Scientist: The target is a bacterial 4Fe-4S dicluster domain-containing protein. Its site spans helices, loops and strands, and the binder is an antibody Fv, numbered sequentially along each chain.

Target: MLVIYPKWCKACGICYDLCPQGTLDSDDEGKVYIKYPETCTGCRICELHCPDFAILVTGEPRKAPKAPDK

Starting design: VH: QVQLQQPGTDLVKPGASVKLSCKASGYNFNRNYIHWVKQRPGQGLEWIGNIQPRYGVINQNEKFKNKATLTVDKSSSTAYMHLSSLTSEDSAVYYCAILRRLRYYWGQGTTLTVSS VL: DIVMTQSQKFMSTSVGDRVSVTCKASQNIRNFLAWYQQKPGQSPKALIYSASNRLSGVPDRFTGSGSGTDFTLTISDVQSEDLTEYFCEQHYTLYRTFGGGTKLEIK

Here is the predicted structure of the unmutated complex.
């Protein structure tokens, strides 16, 4: 499961550039949100690189479809 | 489609500075960091750093901290890299790129020649 | 800094052979490694991301493998257009680092 804490997010943009599945996107202020929750594989790259600890990944890694490239 | 347009060549004298440009199109310029990479002949690629257009956040390889200054112009969707105090070691191809889903989309590169 | 090492700068091979290009990371990067092909005078072209995922349009003869610190790009049935340079890159951190490159040459 992927959990975002928006009040801790400082809109650095690292996580959604790194997400290989296209799960994450930015709002109008650059803060992360979950656009395609079904695409998350639980790889934890976003959690690992968030300097503000605004992302938590729980549960086991799984296979999942990729988000549209657009 | 993502496009990053760079001038093909630039010729400068030692001791001068140069401002390399990278004009982006085909995506939301504010969304992605712009990365800059150096490649000297016979050597591998060196990551210089990146800049986030929305807020101007910069992450930079310490080796280039006093050599390269990264900026953007959001109104023209253009990223710039200013290189100072040029020497022959700065002669290289310089690429700009964006990273989407762990894949770089590269500009065609600018060949910078530092020669007297 | 994560140092990426390609120990073979040059490798000799023949059309139709199987060749393996190796890349070693100075620390565990899980599977966050990419492979690039670069022909003279061109920008790098991505082949593989996340160690083993082939990008669209990349021929099946290119296979990526490995995890942790040891990674391999295997080219089966080498074609003449494959005789060029290959780089690995770690995408485990924001600070990207590249291998020094391996140039495939005709035997």
């Amino acid at each position: 499961m992927l959990v975002i804490y928006p009040k801790w997010c400082k809109a650095c943009g690292i996580c959604y550039d790194l997400c290989p599945q296209g799960t994450l996107d930015s709002d109008d202020e650059g803060k992360v949100y979950i656009k395609y929750p079904e695409t998350c594989t639980g790889c934890r790259i976003c959690e690992l690189h968030c300097p503000d600890f605004a992302i938590l990944v729980t549960g086991e890694p799984r296979k999942a479809p990729k988000a549209p490239d657009k | 489609q993502v496009q990053l347009q760079q001038p093909g060549t630039d010729l400068v004298k030692p001791g001068a500075s140069v401002k390399l440009s990278c004009k982006a199109s085909g995506y939301n310029f504010n969304r992605n960091y712009i990365h800059w990479v150096k490649q000297r002949p016979g050597q591998g690629l060196e990551w210089i750093g990146n800049i986030q257009p929305r807020y101007g956040v910069i992450n930079q390889n310490e080796k280039f901290k006093n050599k390269a200054t990264l900026t953007v112009d959001k109104s023209s969707s253009t990223a710039y890299m200013h290189l100072s105090s040029l020497t022959s070691e700065d002669s290289a191809v310089y690429y700009c790129a964006i990273l989407r889903r762990l894949r770089y989309y590269w500009g065609q590169g600018t060949t910078l020649t530092v020669s007297s | 800094d994560i140092v990426m090492t390609q120990s073979q700068k040059f490798m000799s091979t023949s059309v139709g052979d199987r060749v393996s290009v190796t890349c070693k990371a100075s620390q565990n990067i899980r599977n966050f490694l990419a492979w690039y092909q670069q022909k003279p005078g061109q920008s790098p072209k991505a082949l593989i991301y996340s160690a083993s995922n082939r990008l669209s349009g990349v021929p099946d003869r290119f296979t990526g493998s490995g995890s942790g610190t040891d990674f391999t790009l295997t080219i089966s049935d080498v074609q003449s257009e494959d005789l060029t340079e290959y780089f690995c890159e770690q995408h485990y951190t924001l600070y990207r680092t590249f291998g020094g490159g391996t140039k495939l040459e005709i035997k």

Colleague: Every structure and binding outcome here is a model's prediction, and none is an experimental measurement.

Scientist: What happens with heavy L99K and light T93I/L94Y?

Colleague: They are predicted to destabilize the complex severely. Originally, heavy L99 grazes target D17 and L18, light T93 grazes target H49, and light L94 rests against target I14. This design cannot be placed reliably, so its contacts are unknown. The starting design stays.

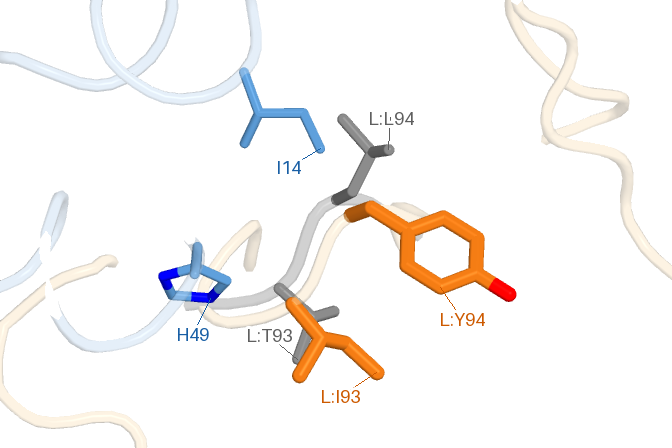
Light T93I/L94Y overlaid on the earlier pose near target I14 and H49, with old side chains gray, new ones orange and target residues blue. These views use one predicted model apiece and draw its polar contacts as dashes; some don't hold up in repeat predictions, and the text doesn't count them.

Scientist: And heavy L99D with light R96L?

Colleague: Again, strong destabilization is predicted, with no dependable pose. Both original residues lightly touch target L18. Aspartate might repel the nearby target D17, but since lysine also fares badly, heavy 99 may simply prefer a nonpolar side chain. The accompanying mutations leave that uncertain.

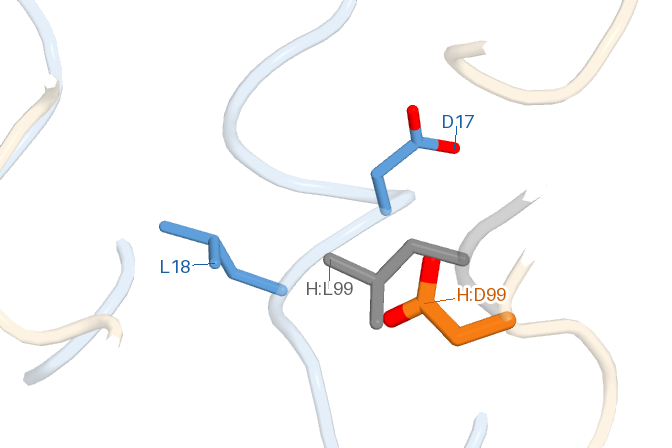
Heavy L99D overlaid on the earlier pose beside target D17 and L18.

Scientist: What about heavy R31K/Y33L/V57I?

Colleague: This is predicted to stabilize the complex and becomes the best design so far. Heavy K31 keeps the salt bridge to target D25, trading packing against Y16 for a hydrogen bond to the S26 backbone. Heavy L33 gives up tyrosine's bond to the target C12 backbone and lies against G13 and D17. Heavy I57 reaches target C12, which valine does not steadily touch, and heavy H35 gains a bond to target D17. No single mutation can take the credit.

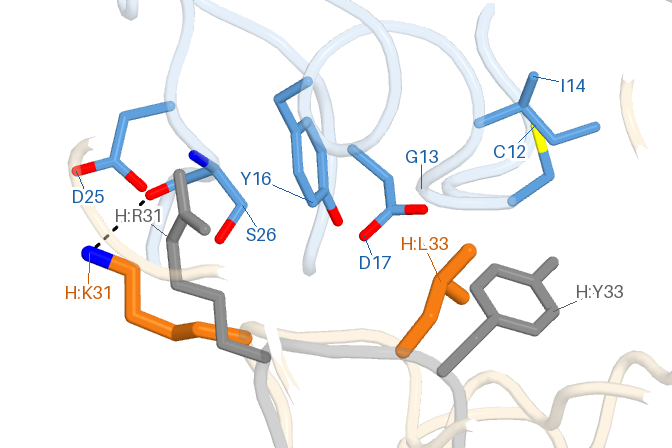
Heavy R31K/Y33L with target C12, G13, D17, D25 and S26.

Scientist: From there, how does heavy L33Y/Y55F do?

Colleague: It is predicted to destabilize the complex. Heavy Y33 regains its bond to target C12, while heavy F55 still touches target A11 but lacks the hydroxyl to bond with the E29 backbone. That loss or the added bulk at heavy 33 could be responsible.

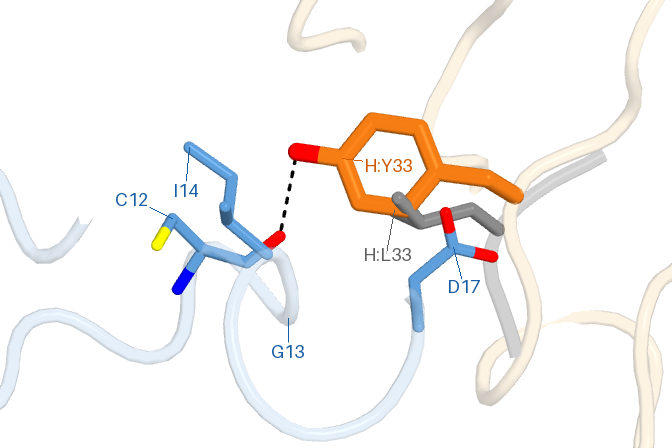
Heavy L33Y with target C12, G13, I14 and D17.

Scientist: What about heavy K31R with light R96L?

Colleague: The predicted complex is far less stable, and the pose shifts. Heavy R31 preserves the salt bridge to target D25, whereas light L96 loses arginine's bridge to target D17. Removing that charge pairing seems the likelier cause.

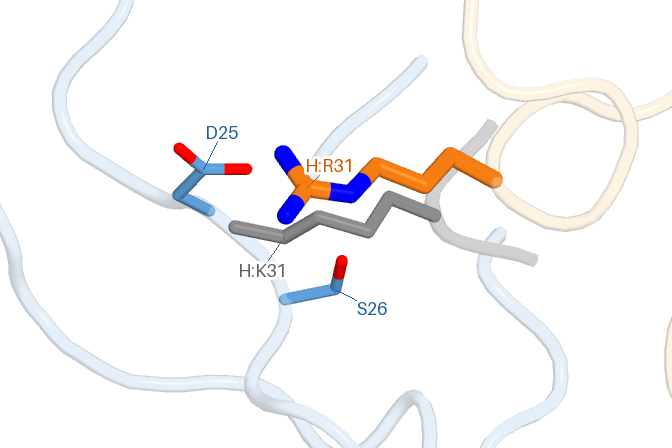
Heavy K31R with target D25 and S26.

Scientist: And light Y92R/R96Y?

Colleague: That pair is predicted to destabilize the complex greatly. It removes the light Y92 ring from target I45 and again takes a positive partner from target D17. Both losses may matter, but the new pose is too uncertain to interpret.

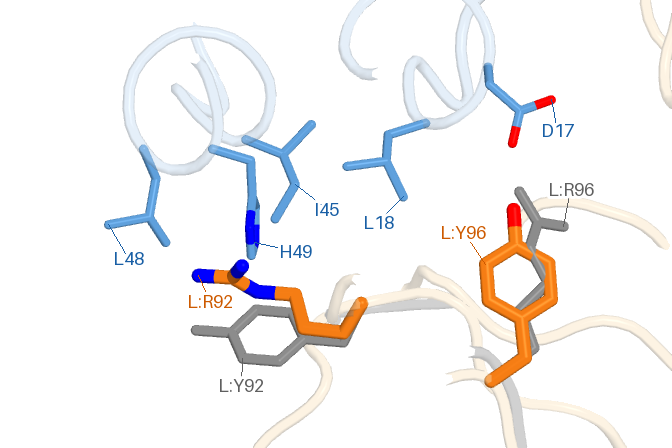
Light Y92R/R96Y overlaid on the earlier pose near target D17, L18, I45, L48 and H49.

Scientist: How about heavy L33I with light S56T?

Colleague: Destabilization is predicted. Heavy I33 retains contact with target G13 and D17 and adds I14, while light T56 turns a glancing contact with target D69 into a hydrogen bond. These apparent gains do not explain the outcome.

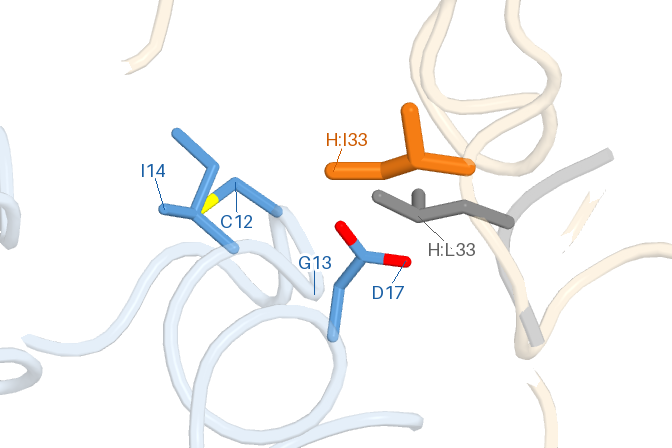
Heavy L33I with target G13, I14 and D17.

Scientist: What does heavy K31R/L33Y do?

Colleague: It is predicted to destabilize the complex. The salt bridge to target D25 persists and the bond to target C12 returns, but heavy H35 loses target D17 and light F32 loses target P20. Since heavy I57 remains, heavy K31 and L33 appear useful as a pair, and both stay.

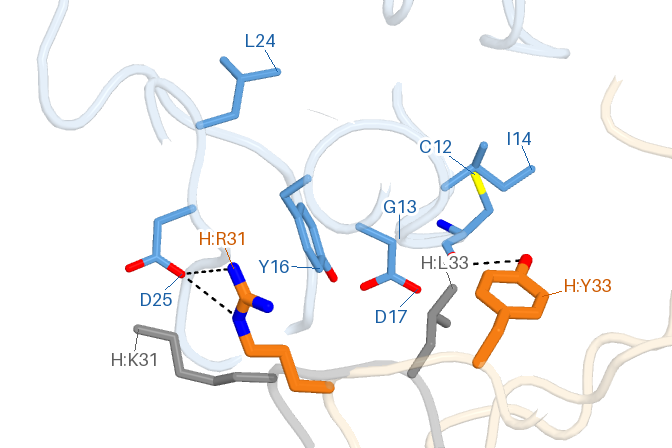
Heavy K31R/L33Y with target C12, G13, I14, D17 and D25.

Scientist: And heavy N32H with light L55Q?

Colleague: These are predicted to stabilize the complex and are carried forward. Neither position holds a steady contact with the target before or after, so the contacts offer no explanation.

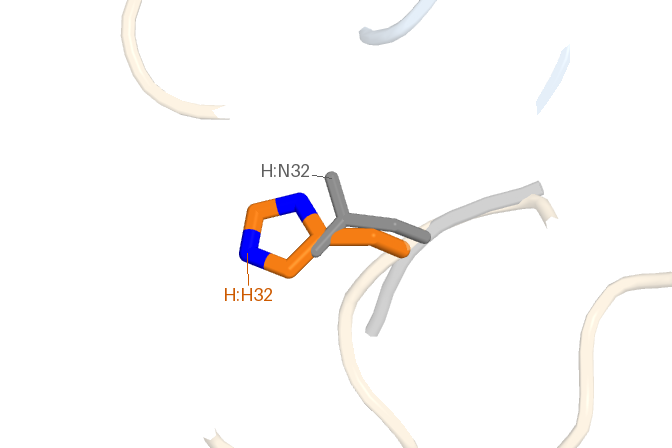
Heavy N32H, with no target residue close enough to draw.

Scientist: What comes of heavy Y55E with light H91Y?

Colleague: The prediction is a more stable complex, making this the best design so far. Light Y91 lies against target I45 and hydrogen-bonds through its backbone to target H49, where histidine has no lasting contact. Heavy E55 gives up tyrosine's packing against target A11 and E29, and heavy R54 switches its bond from the target D28 backbone to that of A11. The larger light-chain ring may outweigh the lost packing, though its effect is not isolated.

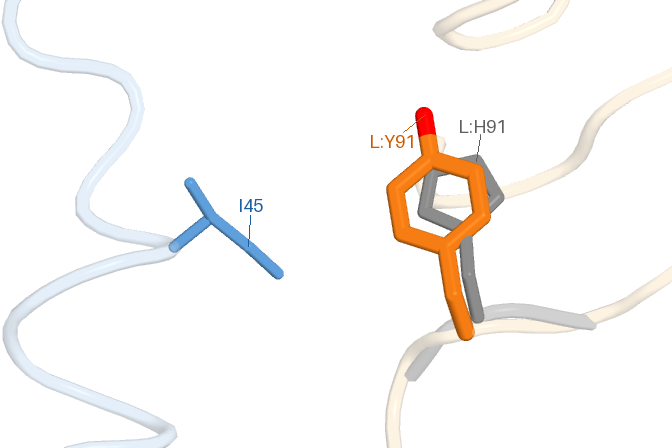
Light H91Y beside target I45, with the old binder overlaid on the new pose.

Scientist: On that design, what about light Y91H/L94F?

Colleague: It is predicted to destabilize the complex. Light F94 meets target I14 more fully than leucine, but light H91 loses target I45 and H49 and only brushes L18. Heavy H32 also loses target D17, which it contacts in the best design so far. This is consistent with a useful role for light Y91.

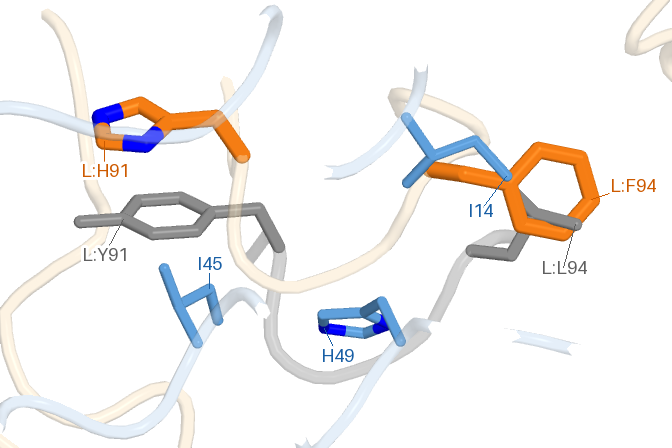
Light Y91H/L94F with target I14, I45 and H49.

Scientist: And heavy R100G with light Y91A/R96L?

Colleague: A large loss of complex stability is predicted, without a trustworthy pose. Alanine removes the ring that covers target I45. Heavy R100 and light R96 only skim target D17 and L18, respectively, in the best design so far, but their charge or support of the loops may matter.

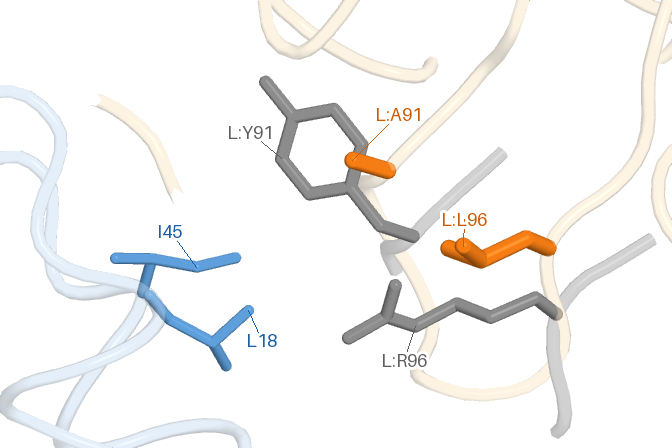
Light Y91A/R96L with target L18 and I45.

Scientist: How does heavy R101Y with light L94H fare?

Colleague: It is predicted to destabilize the complex. Heavy R101 hydrogen-bonds to the target backbone at Q21, A67 and P68, whereas tyrosine merely leans against Q21 and G22. Light H94 firms up faint contacts with target I14 and H49, apparently without compensating.

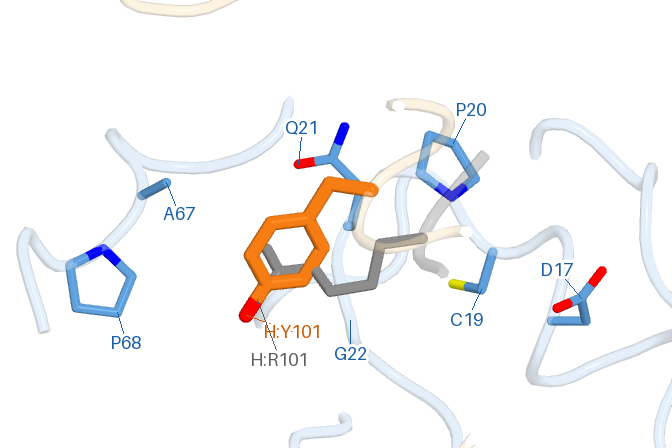
Heavy R101Y with target P20, Q21, G22, A67 and P68.

Scientist: What about heavy R54E with light F32V?

Colleague: Together they are predicted to destabilize the complex. Heavy E54 loses arginine's bond to target A11 and its packing against target E29, whose negative charge may repel glutamate. The smaller light V32 keeps target I45 but no longer reaches L48. Either mutation could contribute.

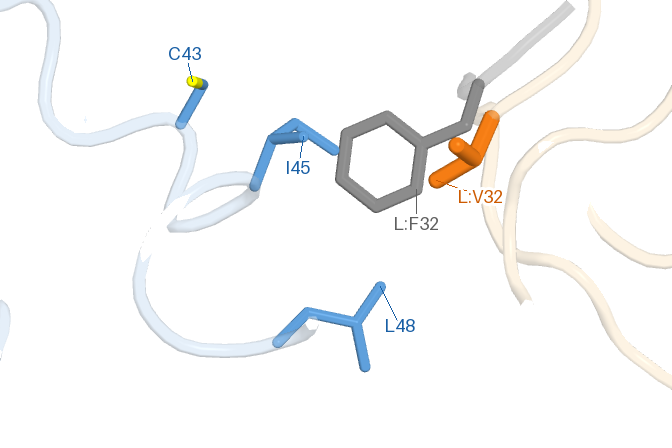
Light F32V with target C43, I45 and L48.

Scientist: And heavy L33G/R101Y?

Colleague: This is predicted to destabilize the complex sharply. Both positions keep their backbone bonds to target D17, but glycine has no side chain to cover target G13 and I14, and tyrosine again forfeits the bonds to target Q21, A67 and P68. The losses plausibly add up.

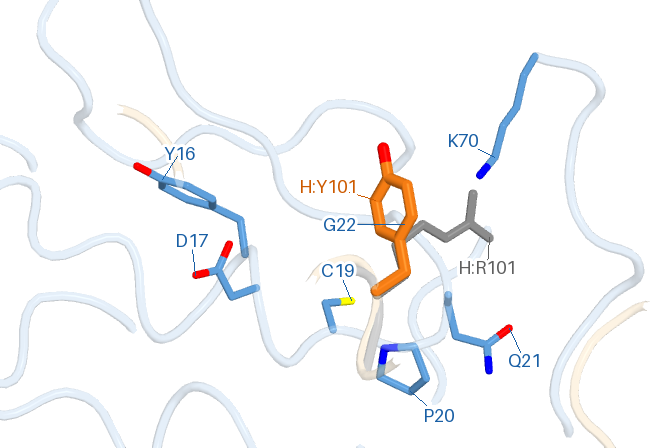
Heavy R101Y with target D17, P20, Q21 and G22.

Scientist: Which design is best overall?

Colleague: The one carrying heavy R31K/N32H/Y33L/Y55E/V57I and light L55Q/H91Y. Its complex is predicted to be far more stable than the starting one, with a confidently modelled interface.

Final design: VH: QVQLQQPGTDLVKPGASVKLSCKASGYNFNKHLIHWVKQRPGQGLEWIGNIQPREGIINQNEKFKNKATLTVDKSSSTAYMHLSSLTSEDSAVYYCAILRRLRYYWGQGTTLTVSS VL: DIVMTQSQKFMSTSVGDRVSVTCKASQNIRNFLAWYQQKPGQSPKALIYSASNRQSGVPDRFTGSGSGTDFTLTISDVQSEDLTEYFCEQYYTLYRTFGGGTKLEIK

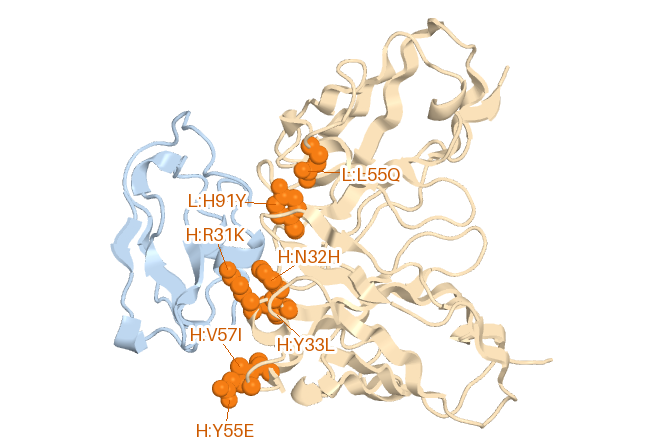
The whole final complex, with the target pale blue, the binder pale orange and side chains that differ from the start as orange spheres.

Scientist: So what does this target want from a binder?

Colleague: The predictions favor hydrogen-bond donors and positive charge at its acidic residues and exposed backbone. Heavy K31 pairs with target D25, heavy H32 and nearby binder backbone engage target D17, heavy R54 reaches target A11, and heavy R101 spans target Q21, A67 and P68.

For nonpolar surfaces, they favor leucines at heavy 33, 99 and 102, over target G13, I14, L18 and P20, and aromatic rings at light 32, 91 and 92, around target I45, L48 and H49.

They disfavor charge at heavy 99, tyrosine at heavy 101, and replacing heavy L33 or light R96. Every design lacking that light-chain arginine fares far worse, although it scarcely touches the target in the final model. Because the mutations always come in groups, each single-position preference remains an inference.